User: The target is a YCII-related domain-containing protein from Streptomyces.

Target sequence: MYQPIQTWSQRDRTVPRMLILELAFTADATPERLAARPAHRQRLTRLHAEGRLVAAGPFADDSGAVLIFDVDRPGLEEIMAADPYYGTPGVRVHGVREWTPLVGPARGA

Starting minibinder: NPFDEAIHRRLTRGMSYAELEALLRELEEKHKNSETGKRIIALVREELASLPPSDDPPPDLRSF

Backbone model:
Amino acid sequence: MYQPIQTWSQRDRTVPRMLILELAFTADATPERLAARPAHRQRLTRLHAEGRLVAAGPFADDSGAVLIFDVDRPGLEEIMAADPYYGTPGVRVHGVREWTPLVGPARGA
Amino acid sequence: NPFDEAIHRRLTRGMSYAELEALLRELEEKHKNSETGKRIIALVREELASLPPSDDPPPDLRSF
């Protein structure tokens, strides 16, 4: 039997585990997405100031976005549930991947 | 997936005057004939009428 995902929270207390959220957008922004975007950007700015969001931005062709969070999976679920942006038509979660930054911006600066 | 007026009313109440104006312009340009677009335009116009006018420049509203 394969180990459940929750055992990962006890593996490595000294190595940062970050989550990469990738979004995909439909070609035309929906009115719901446009209306939710200002509050979404305000939330991202706040999360960054708190140290919970490392970086976020769209791909150059606006087909999607990458967001890099310094939180665990329950923390990401809570963040996404609190922001109506992720549930608007035309926004799709492409994936969520665990990531360990070996080189990158300083934490806690 | 149905339009949630309570969520969108809360979203518009959280926006600055400049954000509401920029949103209204884009909705009227691209979504004025959509049923959801019309409903959101109405909420944005209602909120703009309730706020003092502002000369502040619009924020840089780059995608995402």

Expert: All structures and binding changes here are computed predictions, not laboratory measurements.

User: Does the binder attach better after I7L?

Expert: Yes, it is predicted to attach better. In the binder's first helix, Ile7 and Leu7 both rest against target Pro84, so leucine's shape may simply fit the ring better. This mutant becomes the parent sequence, the best so far and the basis for further swaps.

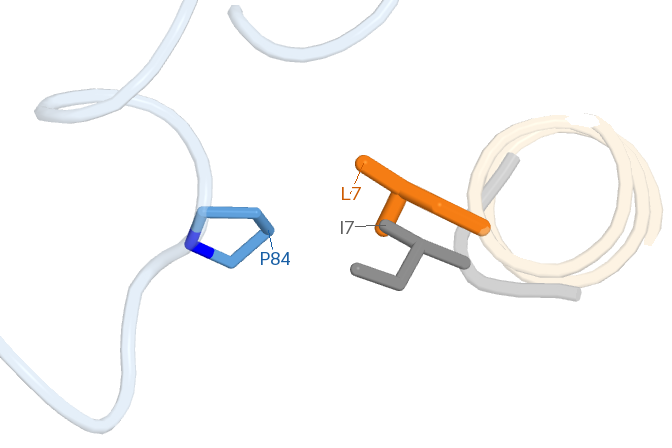
I7L beside target Pro84, with the old side chain gray, the new one orange and target residues blue. These views use one predicted model apiece and draw its polar contacts as dashes; a bond that most other predictions lack is treated as absent in the text.

User: How does affinity compare with K38R and F64Q?

Expert: Predicted affinity is much lower, and the mutant cannot be placed reliably. Binder Lys38, in the third helix, has no steady contact, whereas the terminal Phe64 nestles among target residues including Phe25, Leu44, Leu67 and Tyr85. That makes F64Q the likelier cause.

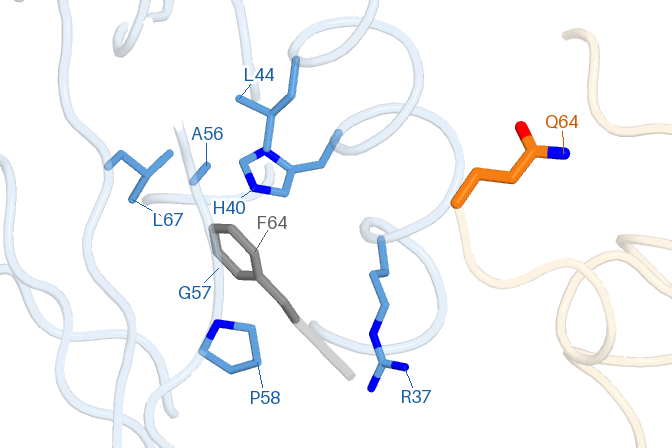
F64Q overlaid on the earlier pose, near target His40, Leu44 and Leu67.

User: Does F64Q alone damage the interface?

Expert: Yes, predicted binding suffers badly, again with no dependable pose, so this swap is enough by itself. In this parent, polar glutamine probably cannot replace an aromatic ring in that largely hydrophobic pocket.

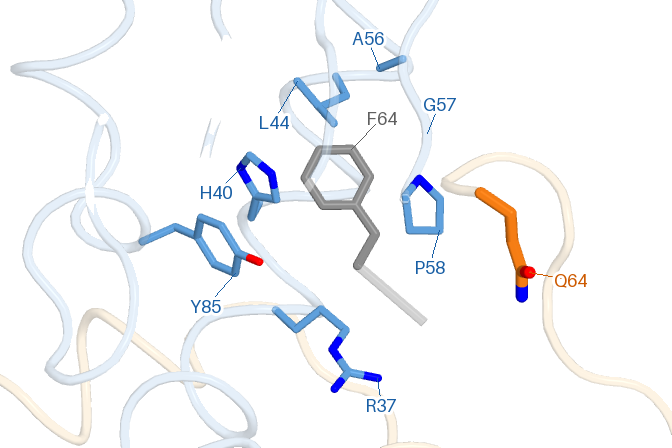
F64Q overlaid on the earlier pose, near target Leu44, Pro58 and Tyr85.

User: Is the target bound less tightly after T36V and F64I?

Expert: Yes, far less tightly in the prediction, which settles on no arrangement. Valine removes the hydroxyl of binder Thr36, which sits in the third helix against target Pro31 and Glu32. Isoleucine keeps position 64 hydrophobic but loses the ring. Either could be responsible.

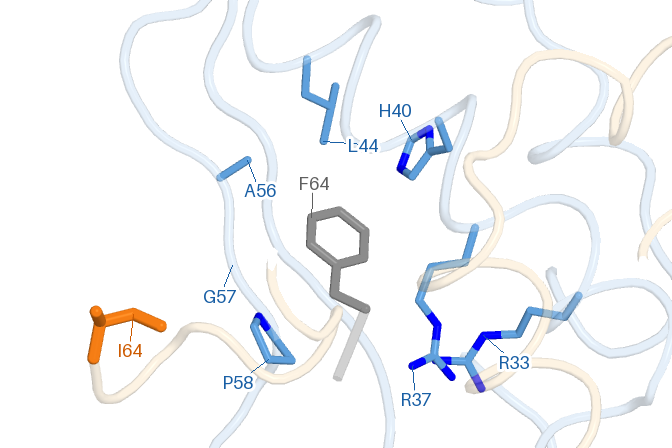
F64I overlaid on the earlier pose, near target His40, Leu44 and Pro58.

User: Is complex formation favored or disfavored by E19D?

Expert: Strongly disfavored, with no reliable complex predicted. Glu19, in the binder's second helix, hydrogen-bonds to target Gln42. The shorter aspartate may miss a link that this parent relies on.

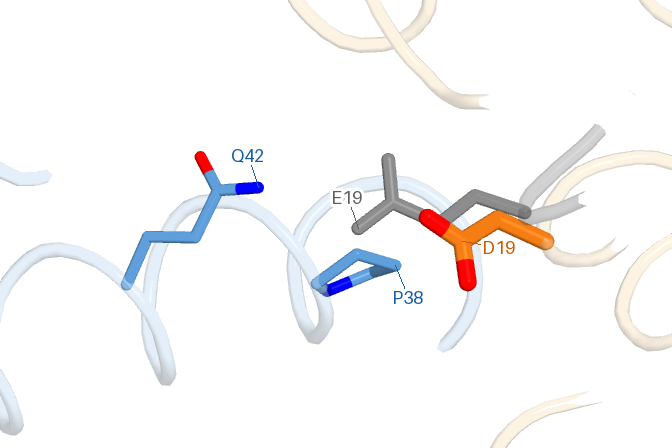
E19D with target Pro38 and Gln42.

User: Does E26W tend to improve or spoil binding?

Expert: It is predicted to spoil it severely, leaving the binder's position uncertain. Glu26, in the second helix, lies against target Leu34 and forms a salt bridge with target Arg37 in the starting design. Tryptophan loses the charge and may be too bulky.

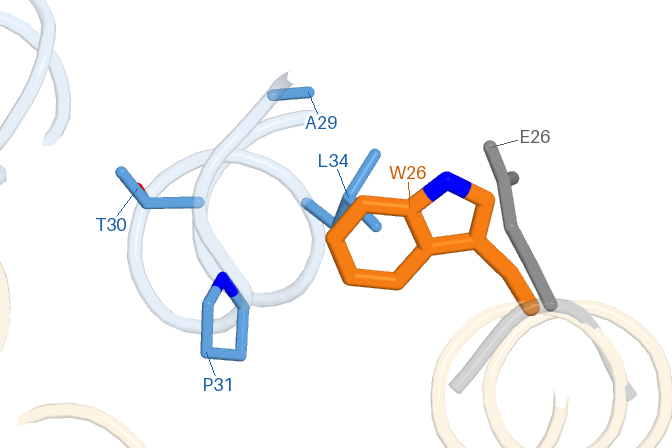
E26W overlaid on the earlier pose, near target Pro31 and Leu34.

User: Does the binder attach better with L23A and D60E?

Expert: No, predicted attachment is much poorer, without a trustworthy pose. Binder Leu23, in the second helix, covers target Leu34 and Ala35, which alanine could hardly do. Asp60, in the binder's tail, hydrogen-bonds through its backbone to target Arg41. The two effects cannot be separated.

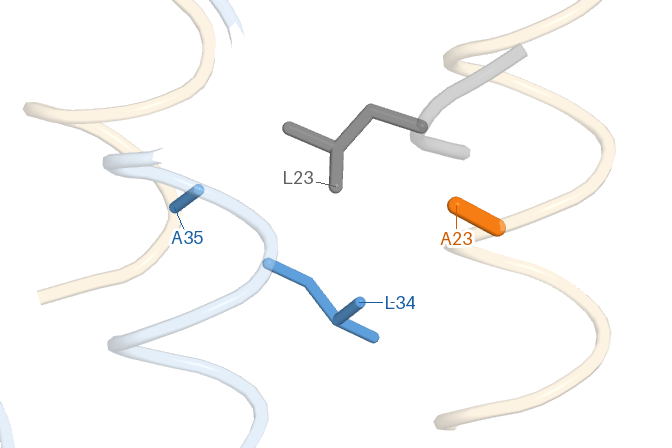
L23A overlaid on the earlier pose, near target Leu34 and Ala35.

User: What happens to affinity with H31F?

Expert: Predicted affinity is roughly unchanged, so the parent stays. His31, in a binder loop, touches target Thr30 and Pro31 and hydrogen-bonds to the backbone of Ala29. Phenylalanine loses that bond but lies against all of these and Leu34, perhaps an even trade.

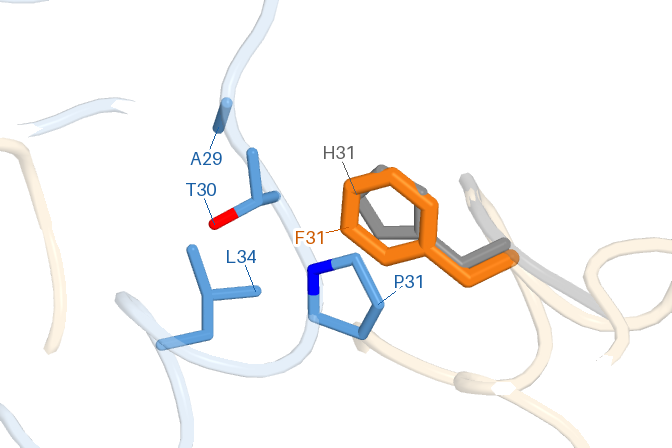
H31F with target Ala29, Thr30, Pro31 and Leu34.

User: Does R62Y harm the interface?

Expert: Yes, predicted binding suffers greatly, and no clear pose emerges. Arg62 in the binder's tail only grazes target Arg37, so its contacts do not explain the loss.

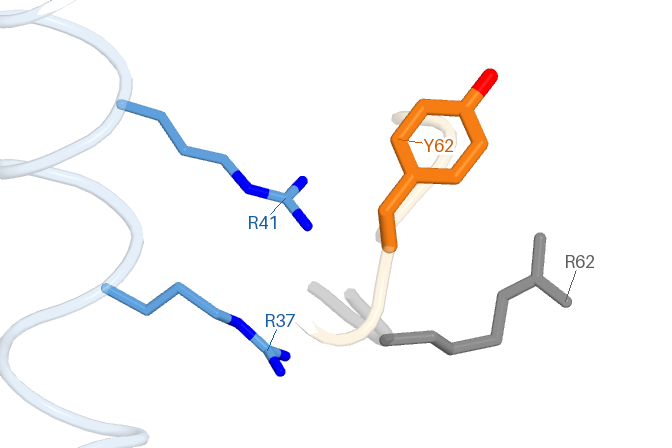
R62Y with target Arg37 and Arg41.

User: Do L23F, E26Q, L27W and F64L loosen the grip on the target?

Expert: Yes, the predicted grip is far looser, with no settled placement. The binder's second helix gains bulk where it meets target Pro31, Leu34 and Ala35 and loses a charge, while the tail loses its pocket-filling ring. No single swap can be blamed.

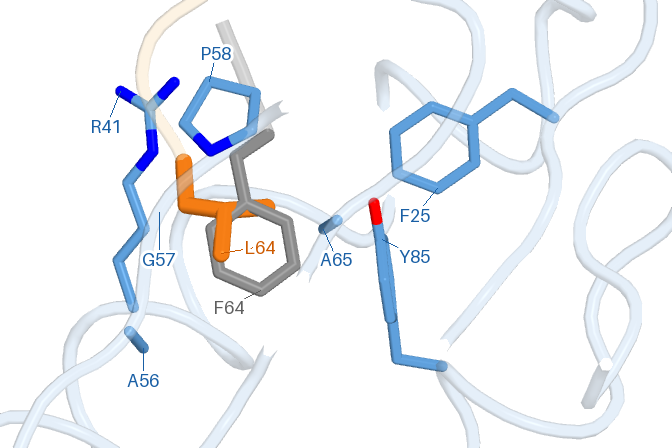
F64L with target residues including Phe25, Pro58 and Tyr85.

User: Do H31W and F64L favor the complex?

Expert: They strongly disfavor it in the prediction, which gives no credible pose. Tryptophan may crowd the target's Ala29 to Pro31 stretch, or leucine may fill Phe64's pocket poorly. Neither swap is tested alone.

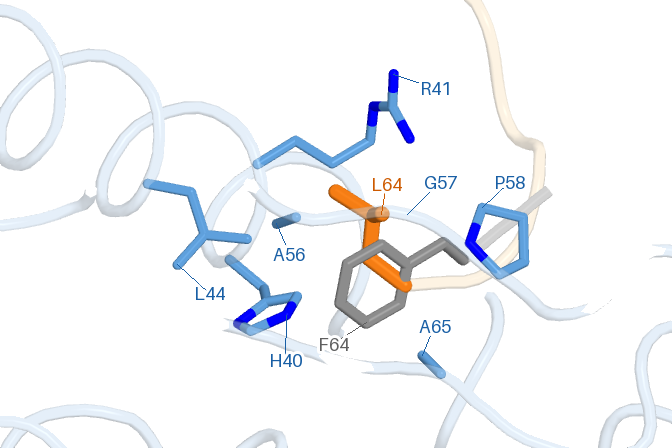
F64L with target residues including His40, Leu44 and Pro58.

User: Does M15T help or hurt binding?

Expert: It hurts predicted binding greatly. Met15, in a binder loop, spans target Ala35 and Pro38, while threonine reaches only Pro38. The binder seems to shift: its Gly14 backbone bonds to target Gln42 and its Leu27 meets target Leu34, but its Leu7, His8 and Glu19 lose target Pro84, Glu32 and Gln42, respectively.

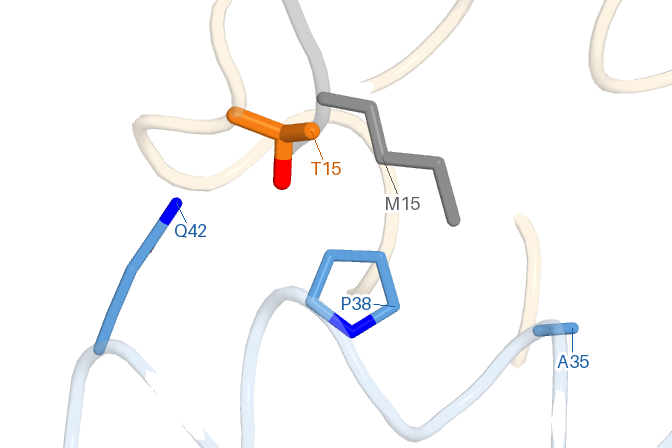
M15T with target Ala35, Pro38 and Gln42.

User: Is attachment better after D60A?

Expert: No, it is predicted to be much worse, with no reliable placement. Binder Asp60 bonds to target Arg41 through its backbone, which alanine retains, so the contact alone does not explain this. The tail's shape may change.

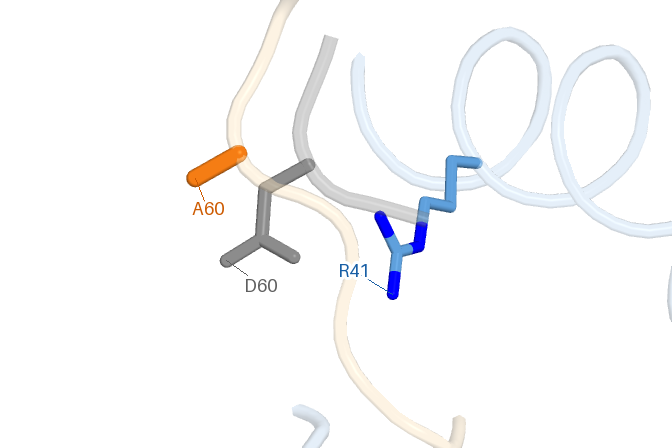
D60A with target Arg41.

User: How does a mutant with M15I, L23M, L61E and R62E compare in affinity?

Expert: Its predicted affinity is far lower and its pose unresolved. The first two swaps reshape the binder's hydrophobic cover over target Leu34, Ala35 and Pro38. The others add negative charge at tail positions that only brush target Arg37. Their separate effects are unknown.

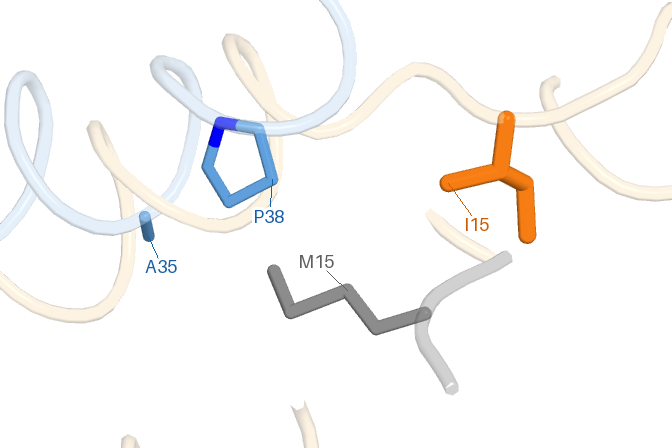
M15I overlaid on the earlier pose, near target Ala35 and Pro38.

User: Do L7I, E26D, L61I and R62Y damage the interface?

Expert: Yes, predicted binding suffers heavily, with no convincing complex. The mutant undoes the helpful leucine at target Pro84, shortens the acid beside target Leu34 and alters the tail near target Arg37. R62Y causes a similar loss alone, so the others' roles are unclear.

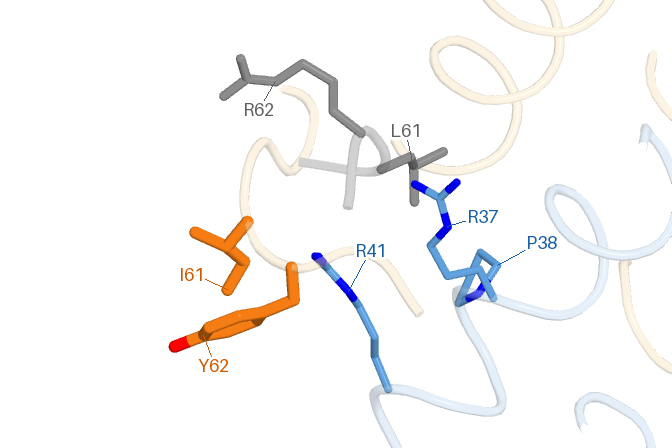
R62Y and L61I overlaid on the earlier pose, near target Arg37, Pro38 and Arg41.

User: Is the target held less tightly after N1Q, H8Y, D60P and F64Q?

Expert: No, it is predicted to be held more tightly, and this becomes the parent sequence. In the binder's first helix, His8 touches target Glu32, while the larger Tyr8 also reaches Ala35. Position 1 makes no steady contact either way. Pro60 and Gln64 give up the tail's hold on target Arg41 and the pocket, so Phe64 is dispensable in this combination. Better helix packing may compensate, but no swap can be credited individually.

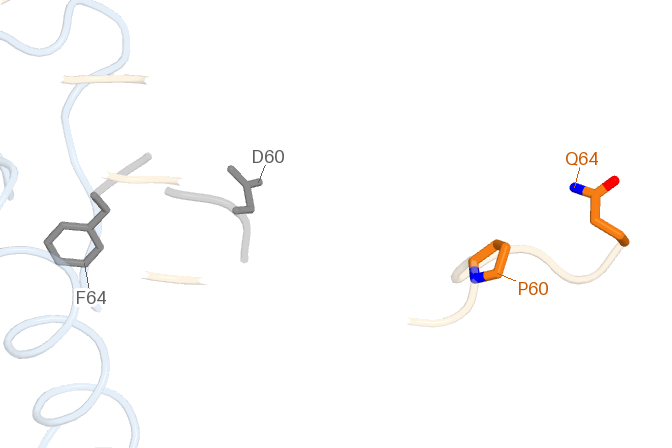
F64Q and D60P, with the old binder laid onto the new pose and no target residue close enough to draw.

User: Is complex formation favored by E19D with S63G?

Expert: Yes, it is predicted to be favored, making this the new parent sequence. Binder Asp19 trades the hydrogen bond to target Gln42 for contact with Pro38, and tail position 63 has no steady contact before or after. E19D is costly in the earlier parent, so its effect apparently depends on context, perhaps the released tail or the accompanying glycine.

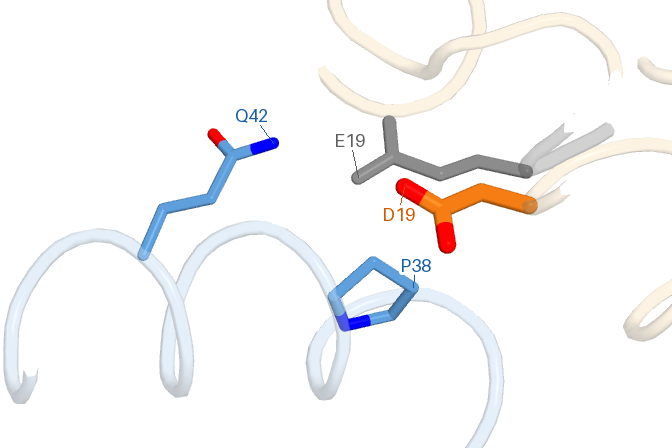
E19D with target Pro38 and Gln42.

User: Does L27N improve or spoil binding?

Expert: It spoils predicted binding badly. Asn27, in the binder's second helix, still touches target Pro31 as Leu27 does, but a polar amide is probably a poor partner for that nonpolar ring.

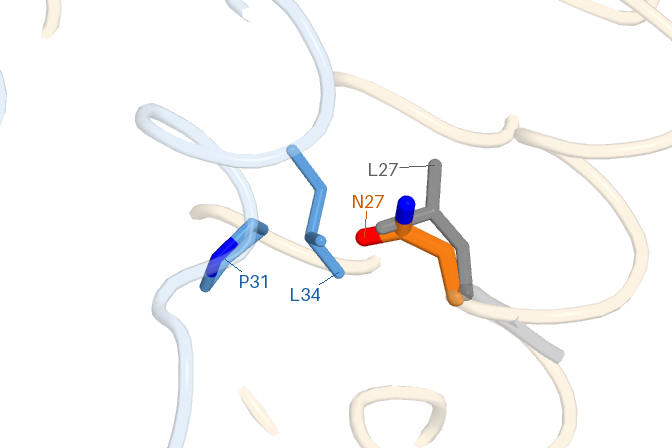
L27N with target Pro31 and Leu34.

User: Does the binder attach better after L7K and Y8Q?

Expert: No, it is predicted to attach far less well. Binder Lys7 only skims target Pro84, Gly87 and Thr88, Gln8 makes faint contact with target Glu32 and Ala35, and binder Met15 loses Ala35. Together, these flexible polar side chains seem to loosen the first helix's packing.

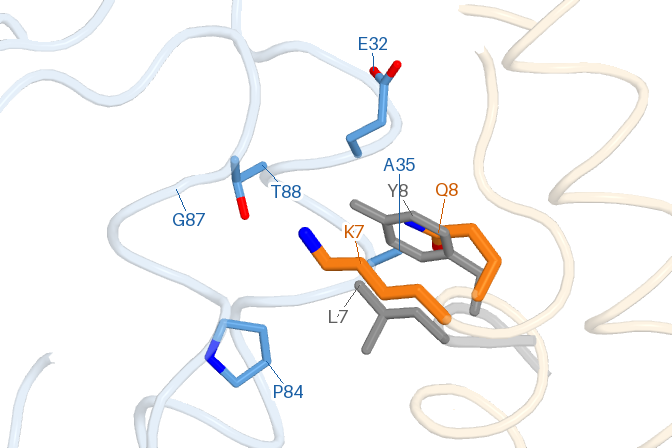
Y8Q and L7K with target Glu32, Ala35, Pro84, Gly87 and Thr88.

User: Which design is best overall?

Expert: The one carrying N1Q, I7L, H8Y, E19D, D60P, S63G and F64Q. It is predicted to bind far better than the start, with a confidently modelled interface.

Final sequence: QPFDEALYRRLTRGMSYADLEALLRELEEKHKNSETGKRIIALVREELASLPPSDDPPPPLRGQ

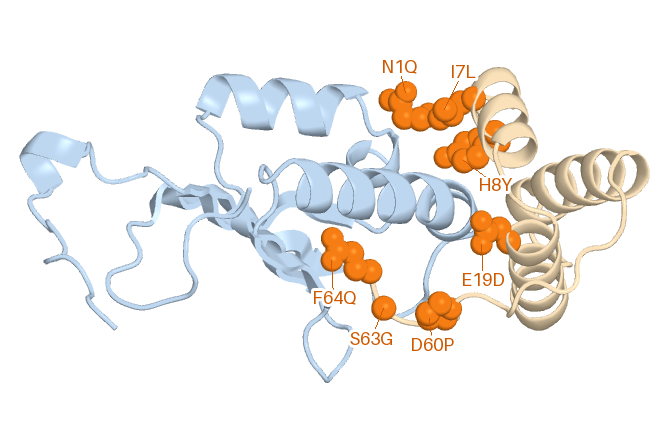
The final complex, with the target pale blue, the binder pale orange and side chains that differ from the start as orange spheres.

User: What does this target want from a binder?

Expert: The predictions favor hydrophobic cover over the target's Pro31 to Pro38 stretch and Pro84. On the binder, that means Leu7 and Leu11 at Pro84, the long Met15 across Ala35 and Pro38, Leu23 on Leu34 and Ala35, and Leu27 and Ile40 at Pro31. Leu11 and Ile40 are supported by their contacts alone.

Around that core, the best design has binder Tyr8 against target Glu32 and Ala35, Asp19 against Pro38, Glu26 paired with Arg37, and Thr36 beside Pro31 and Glu32. Binder position 31 accepts histidine or phenylalanine.

The predictions argue against a polar residue at binder position 27 or at 7 and 8 together, threonine at 15, and tryptophan at 26. The tail is sensitive while Phe64 occupies its pocket, yet the best design does without that anchor, so swaps there and at position 19 need judging in the sequence that will carry them.